User: The target is the Ser-Thr-rich glycosyl-phosphatidyl-inositol-anchored membrane family-domain-containing protein from Gigasporaceae.

Target sequence: MKYLNFIIIILASINHILADECNGWRITSPIAEGLVWTAGQYYDVSWEPGNSQVETVDIVDLYTDNNELTATQWNGPISVKTLTTGNFQLQVSSTGIYYLNVTATTSSGGKCSLNSVSFTIITESPGPSSSDTSMSPAPTSSSVPTSSPTPEDP

Starting nanobody binder, numbered sequentially: QVQLQESGGGLVQAGGSLRLSCAVSGSSFILKTTDWYRQAPGKQRELVASLFYSGPTNYADSVKGRFTITRDNAKNTVYLQMNSLKPEDTAVYYCHAFANYYSPKALTENYWGQGTQVTVSS

Modelled complex:
Amino acid sequence: MKYLNFIIIILASINHILADECNGWRITSPIAEGLVWTAGQYYDVSWEPGNSQVETVDIVDLYTDNNELTATQWNGPISVKTLTTGNFQLQVSSTGIYYLNVTATTSSGGKCSLNSVSFTIITESPGPSSSDTSMSPAPTSSSVPTSSPTPEDP
Amino acid sequence: QVQLQESGGGLVQAGGSLRLSCAVSGSSFILKTTDWYRQAPGKQRELVASLFYSGPTNYADSVKGRFTITRDNAKNTVYLQMNSLKPEDTAVYYCHAFANYYSPKALTENYWGQGTQVTVSS
Repeated sequence: MKYLNFIIIILASINHILADECNGWRITSPIAEGLVWTAGQYYDVSWEPGNSQVETVDIVDLYTDNNELTATQWNGPISVKTLTTGNFQLQVSSTGIYYLNVTATTSSGGKCSLNSVSFTIITESPGPSSSDTSMSPAPTSSSVPTSSPTPEDP
Repeated sequence: QVQLQESGGGLVQAGGSLRLSCAVSGSSFILKTTDWYRQAPGKQRELVASLFYSGPTNYADSVKGRFTITRDNAKNTVYLQMNSLKPEDTAVYYCHAFANYYSPKALTENYWGQGTQVTVSS
């Protein structure tokens, strides 16, 4: 079956070249299965640039599992070499299943994006309040490569 | 299947203003960003301004305070208002869109317009 698309593969290669500049850039947190975040608590998004051409990370947006944009959670730009957004306060009004979309700019001026795993966000009735519970910067349910930068200070 | 068409380029005296337009057409796509880039002869293409679908904007330091990116959602058109133009702003200006087909989880692709020339005379 793979041989029938040889000509199509050649034509698609032009479009694939633009996608290749994104190759190697990956989210390193959040990545855990069964992850639960709590609205109003502080979290970060972390990545590895790998051999990609990514230079800056621009924005982190939150989507419902039904692909509806809810809100921007973090706004850059920041150097990709920083490896993390740093802490941001999660702003979500409804309990549900969500994923993050991270957008970056490459050295050629193109854009790349990554989606995180889908995960649960819960809302607590009384108070979102700062980072008291299990929400210290270690989303330990994440099976992550260790991120190098550690200062997640509010 | 996003198509971008720039307009509004031309020759202008230093200190003048121009407004570039980028008409975005196609069906069943979700824009993540719409952006303006420029490229002077012999130089690398550089980002001038970004407008994210979620609302934020970013500008290159060299144009901050002078250029403004905006969007008219009803016309599906992105604008670059360029004020206090300098000879260094002379370039081909490209509209760019980062978009996917009806699903934010689908592969997002880069789309480029043909470019419009801006020439700022001293």

Advisor: All structures and outcomes here are computed predictions, untested by experiment.

User: If we swap in Asn58 to Arg and Lys105 to Arg, does the binder hold on any differently?

Advisor: Yes, it is predicted to hold on better. Asn58 only grazes the target, whereas the longer Arg58 lies against its Gly76 and Pro77 and hydrogen-bonds to Asn75 and the backbones of Asp58 and Gly76. Arg105 retains lysine's salt bridge to target Asp65, adding hydrogen bonds to Asn67 and Ser118. Either substitution could be responsible, and both carry forward in the incumbent, the best design so far.

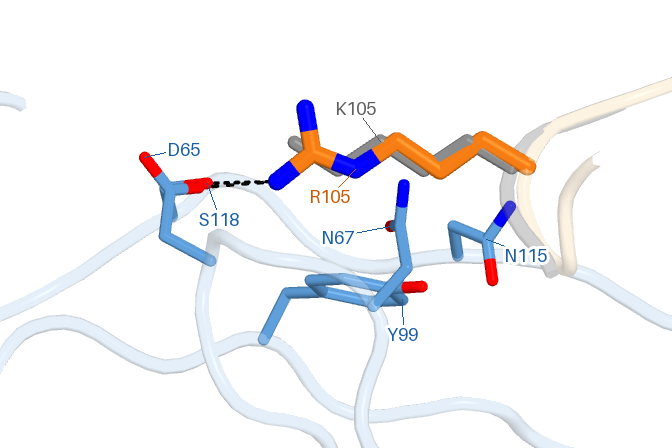
Lys105 to Arg near target Asp65, Asn67 and Ser118, with the old side chain gray, the new orange and the target blue. Throughout, dashed lines are the polar contacts of just the one model drawn; a bond that most other predictions lack is treated as absent in the text.

User: Evaluate Phe52 to Arg with Phe98 to Asp against the incumbent.

Advisor: It probably underperforms by far, with no reliable pose. Phe52 rests on target Asp58, Ile59 and Thr103, and Phe98 on Thr103, Lys111, Cys112 and Ser113. Charged groups likely substitute poorly for this aromatic packing.

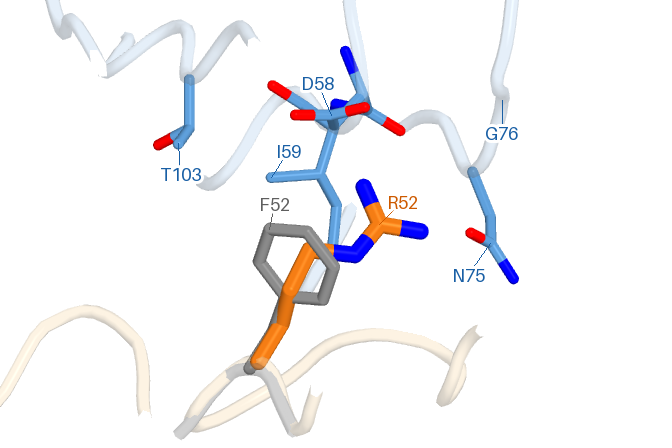
Phe52 to Arg, overlaid on the earlier pose near target Asp58, Ile59 and Thr103.

User: If Tyr53 to Met and Asn100 to Glu were the only differences, would binding remain the same?

Advisor: No, predicted binding increases greatly, making this the incumbent. Tyr53 just brushes target Leu69, while flexible, hydrophobic Met53 settles against Leu69 and Tyr63. Position 100 makes no stable contact either way. Binder Asp35 gains a salt bridge to target Lys111, though Lys32, Phe98 and Pro104 each lose a contact. Better packing may contribute, but neither substitution is isolated.

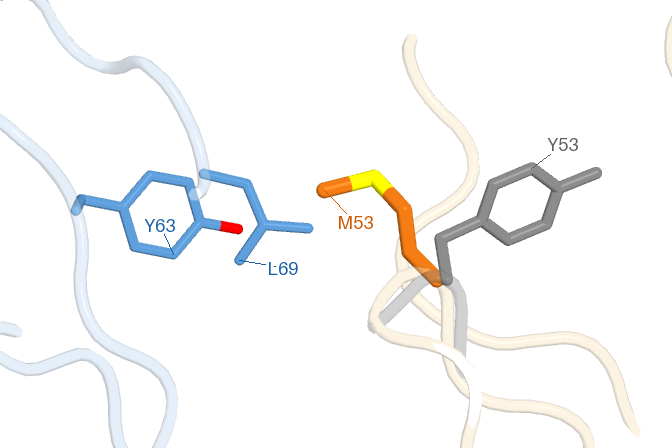
Tyr53 to Met beside target Tyr63 and Leu69.

User: Give a verdict on Asp35 to Gly with Phe98 to Ser: tighter, looser or the same?

Advisor: Much looser in the model, which finds no convincing pose. Glycine cannot form Asp35's salt bridge to target Lys111, and serine is probably too small to cover Lys111, Cys112 and Ser113 as Phe98 does.

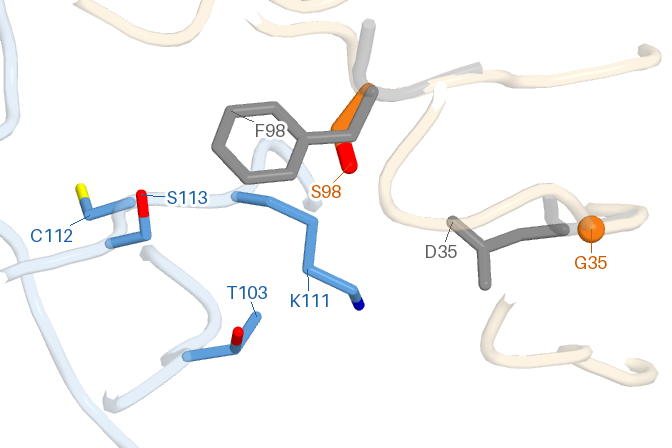
Asp35 to Gly and Phe98 to Ser, overlaid on the earlier pose near target Lys111, Cys112 and Ser113.

User: Is the Ser50 to Gly variant predicted to bind more strongly?

Advisor: Yes, it is predicted to bind more strongly and becomes the incumbent. Ser50 hardly reaches target Lys111, and Gly50 has no lasting contact. Binder Phe52 gains packing on target Thr103, while binder Arg58 loses a salt bridge to target Asp58. Removing the side chain may let neighbors settle, but the contacts leave the cause uncertain.

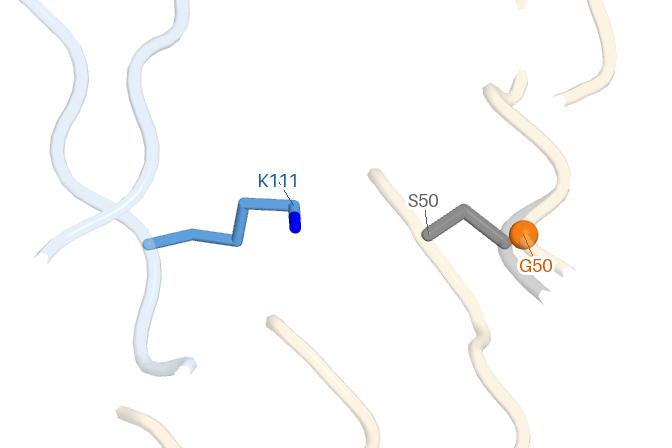
Ser50 to Gly near target Lys111.

User: Does swapping in Phe52 to Tyr and Met53 to His change the binder's hold?

Advisor: Yes, its predicted hold weakens. Tyr52 preserves the ring's packing and adds a hydrogen bond to target Asp58, and His53 still meets target Leu69. However, binder Arg45 loses its hydrogen bond to the target's Ser108 backbone. Polar histidine may suit leucine less than methionine does, though either substitution could be at fault.

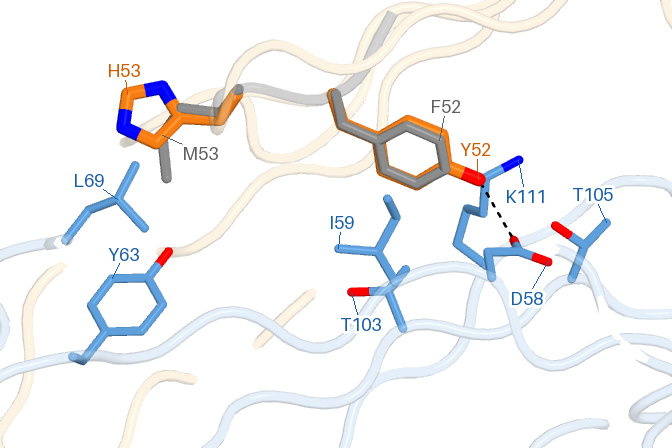
Phe52 to Tyr and Met53 to His near target Asp58, Ile59 and Leu69.

User: How does Ser54 to Asp compare with the incumbent?

Advisor: It is predicted to fall far short, without a dependable pose. Ser54 hydrogen-bonds to target Asp61 and Thr72 and nestles against Leu69. Aspartate cannot donate a hydrogen bond as that hydroxyl can, and its charge probably repels Asp61.

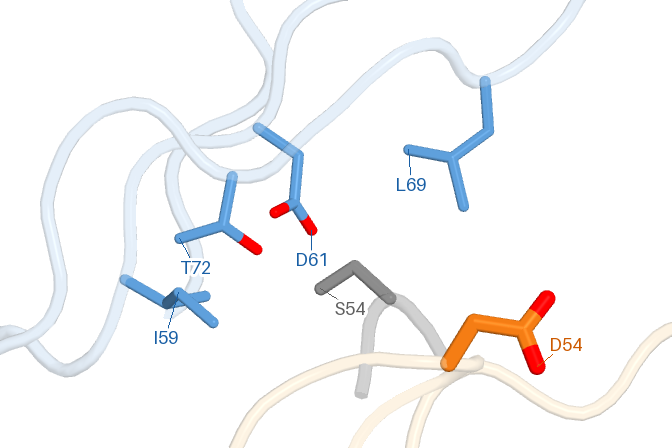
Ser54 to Asp, overlaid on the earlier pose near target Asp61, Leu69 and Thr72.

User: With only Phe52 to Tyr and Pro56 to Asn, would binding stay the same?

Advisor: No, predicted binding drops sharply. Tyr52 hydrogen-bonds to target Asp58 but leaves Thr103. Pro56 fits against target Ile59, Thr72 and Asn75, whereas Asn56 packs only on Ile59 and hydrogen-bonds to Thr72. Binder Ser54 loses target Asp61 and Leu69, suggesting a disturbed CDR2 loop.

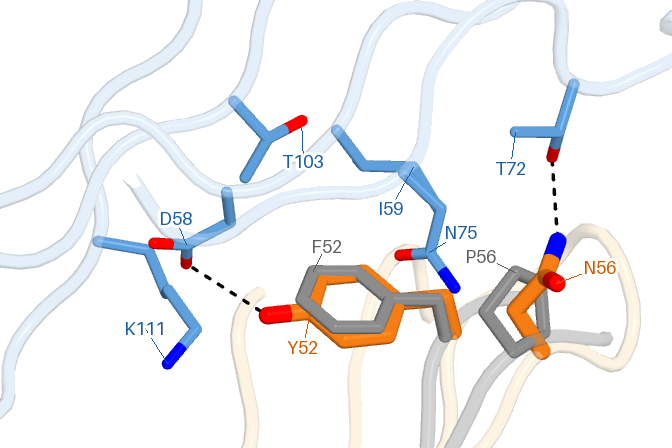
Phe52 to Tyr and Pro56 to Asn near target Asp58, Ile59 and Thr72.

User: Met53 to His with Pro56 to Asn: tighter, looser or the same?

Advisor: Far looser, by prediction. His53 stays on target Leu69, but Asn56 retains only Asn75, now with a hydrogen bond. The pose shifts, and binder Arg58 gains a salt bridge to target Asp58 and a hydrogen bond to Thr105. These apparently cannot offset Ser54 losing target Asp61 and Leu69, and Phe52 losing target Thr103.

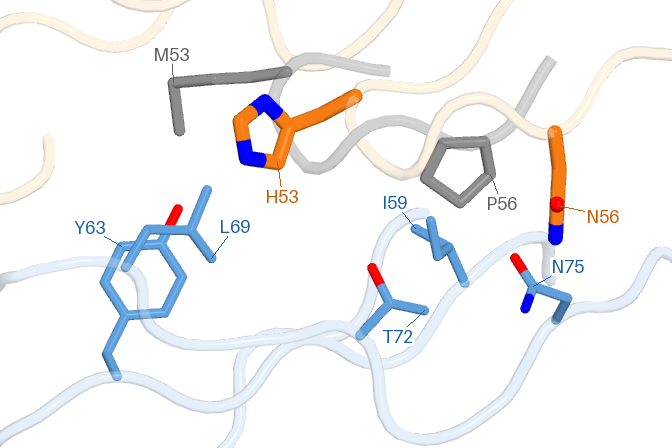
Met53 to His and Pro56 to Asn near target Leu69 and Asn75.

User: Is Phe52 to Asn with His96 to Asn predicted to bind more strongly?

Advisor: No, predicted binding is much weaker, with no settled pose. His96 only skims target Gly109, Gly110 and Lys111, so losing Phe52's broad packing around target Ile59 is the likelier cause, though unproven.

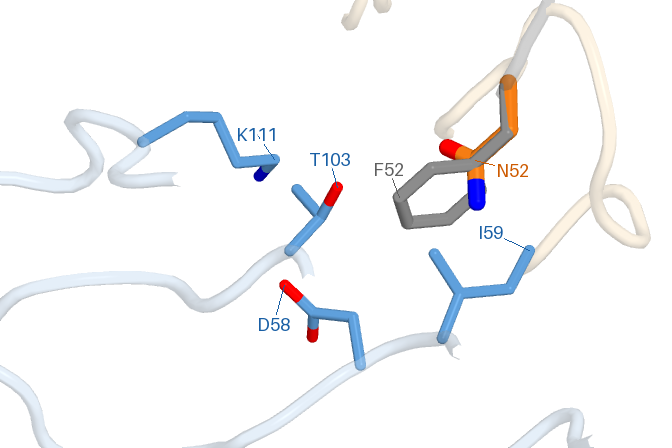
Phe52 to Asn, overlaid on the earlier pose near target Asp58, Ile59 and Thr103.

User: If we swap in Pro56 to Asn alone, does the hold change?

Advisor: Yes, the modelled hold is far weaker. Asn56 touches target Ile59 and hydrogen-bonds to Asn75 but leaves Thr72. Although binder Arg58 gains a hydrogen bond to the target's Gly76 backbone, Ser54 and Phe52 lose the same contacts as with the His53 pairing. Proline's rigid ring probably keeps CDR2 in shape, and its removal could account for both earlier Asn56 results.

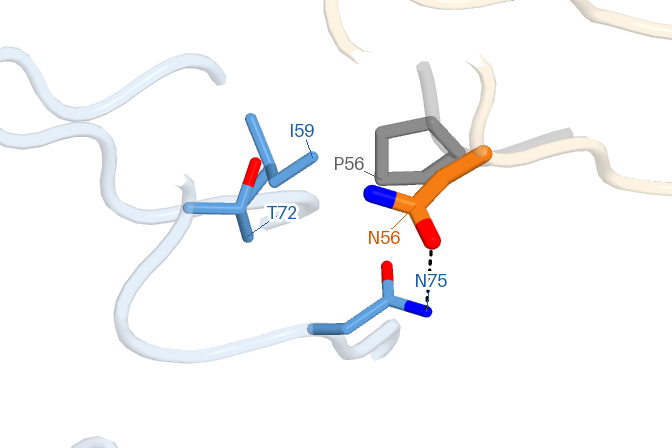
Pro56 to Asn near target Ile59, Thr72 and Asn75.

User: Evaluate Asp35 to Met with Ser103 to Thr against the incumbent.

Advisor: It probably does far worse, yielding no trustworthy pose. Ser103 scarcely meets target Asn67, and threonine is a modest change. Suspicion falls on uncharged methionine, which cannot replace Asp35's salt bridge to target Lys111.

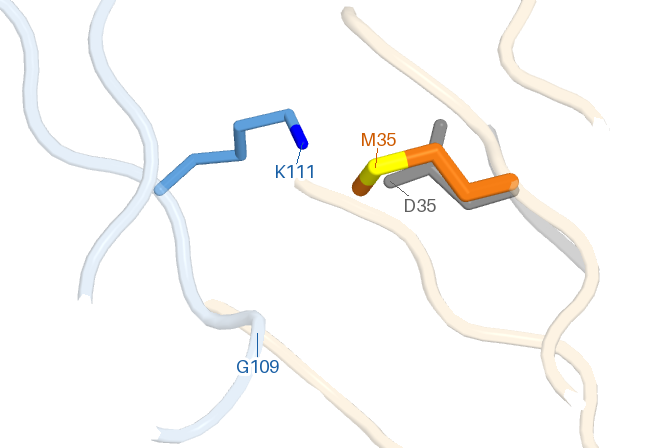
Asp35 to Met, overlaid on the earlier pose near target Gly109 and Lys111.

User: If Ser103 to Val were the only difference, would binding remain the same?

Advisor: Yes, predicted binding is about the same, so the incumbent stays. Serine's faint touch on target Asn67 disappears, evidently at little cost. Since valine resembles threonine in shape, this also points toward Met35 as the previous variant's problem.

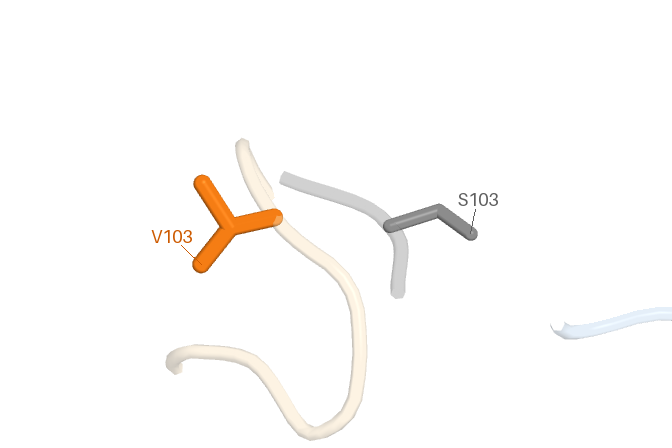
Ser103 to Val, with the old binder overlaid on the new pose and no target residue close enough to draw.

User: What is the verdict on Phe52 to Trp with Arg58 to Tyr?

Advisor: Much looser, as modelled. Trp52 covers the same target residues as phenylalanine. Tyr58 hydrogen-bonds to target Lys111 but abandons arginine's contacts with target Asp58, Asn75 and Pro77. Binder Phe98 and Arg105 gain contacts, while Arg45 and Pro56 each lose one. Arginine's lost bonds or tryptophan's bulk could be responsible.

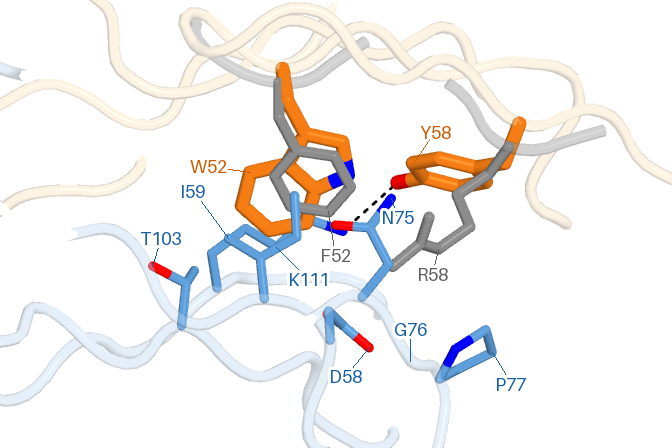
Phe52 to Trp and Arg58 to Tyr near target Asp58, Ile59, Asn75 and Lys111.

User: Is Phe52 to Tyr with Pro56 to Asp predicted to bind more strongly?

Advisor: No, binding is predicted to be far weaker, and no clear pose emerges. Tyr52 allows a pose in other variants, which implicates Asp56. It likely sacrifices proline's rigidity while placing a charge against hydrophobic target Ile59.

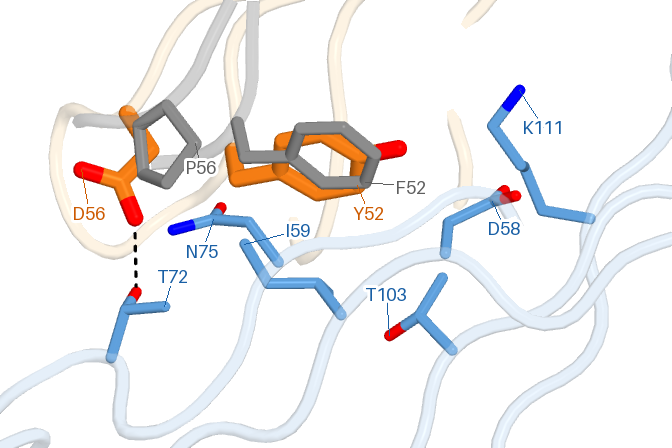
Phe52 to Tyr and Pro56 to Asp near target Asp58, Ile59 and Thr72.

User: Does swapping in Asp35 to Gly and Phe98 to Tyr alter the hold?

Advisor: Yes, the predicted hold falls steeply, leaving no credible pose. Tyrosine keeps a ring that could cover target Lys111, Cys112 and Ser113, so the missing Asp35 salt bridge to Lys111 is the stronger suspect, although the added hydroxyl might also interfere.

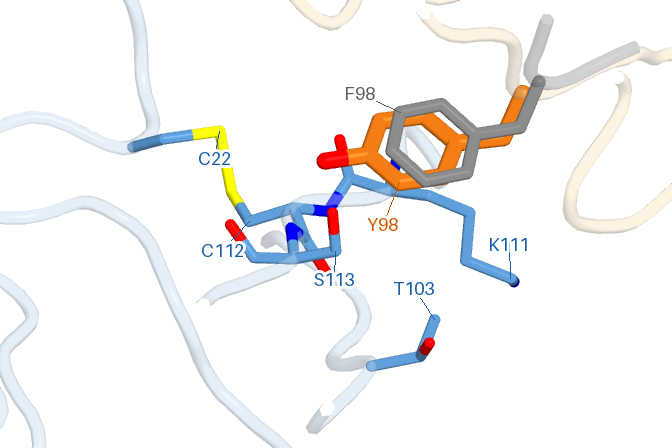
Phe98 to Tyr, overlaid on the earlier pose near target Lys111, Cys112 and Ser113.

User: How does Ser103 to Tyr compare with the incumbent?

Advisor: It probably matches the incumbent, which stays. Serine is barely within reach of target Asn67, and even bulky tyrosine finds no stable contact, suggesting this position sits outside the main interface.

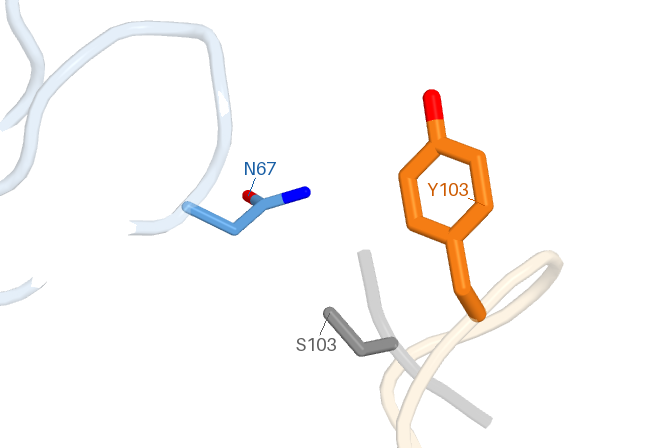
Ser103 to Tyr near target Asn67.

User: Which design is best overall, and what does this target want from a binder?

Advisor: The best combines Ser50 to Gly, Tyr53 to Met, Asn58 to Arg, Asn100 to Glu and Lys105 to Arg. It has a confidently modelled interface and is predicted to bind far better than the start.

Final sequence: QVQLQESGGGLVQAGGSLRLSCAVSGSSFILKTTDWYRQAPGKQRELVAGLFMSGPTRYADSVKGRFTITRDNAKNTVYLQMNSLKPEDTAVYYCHAFAEYYSPRALTENYWGQGTQVTVSS

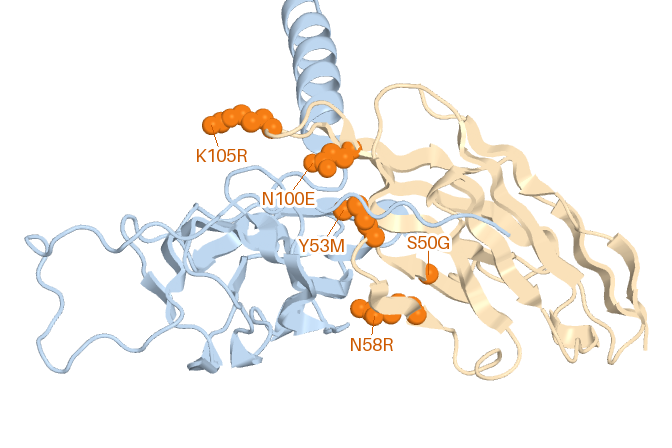
The final complex, with the target pale blue, the binder pale orange and side chains changed from the start as orange spheres.

The predictions favor two gripping regions. In the binder's CDR2, they favor aromatic Phe52 over target Ile59 and Thr103, hydrophobic Met53 against Leu69, and Ser54's small hydroxyl beside Asp61 and Thr72. Rigid Pro56 and long, hydrogen-bonding Arg58 meet the target around Asn75, while position 50 does better without a side chain.

Around target Lys111, they favor acidic Asp35 and aromatic Phe98 on the binder, with Tyr37, Arg45, Asn110 and Trp112 contacting the target's Ser108 to Lys111 stretch. Binder position 103 tolerates valine or tyrosine, and neither Glu100 nor Arg105 holds a steady contact in the final model.

The clearest things to avoid are aspartate at 54 and the loss of Pro56. The predictions also disfavor neutralizing Asp35 or replacing Phe52 or Phe98, though those substitutions appear only in pairs. Extra hydrogen bonds do not seem worth disturbing the existing packing.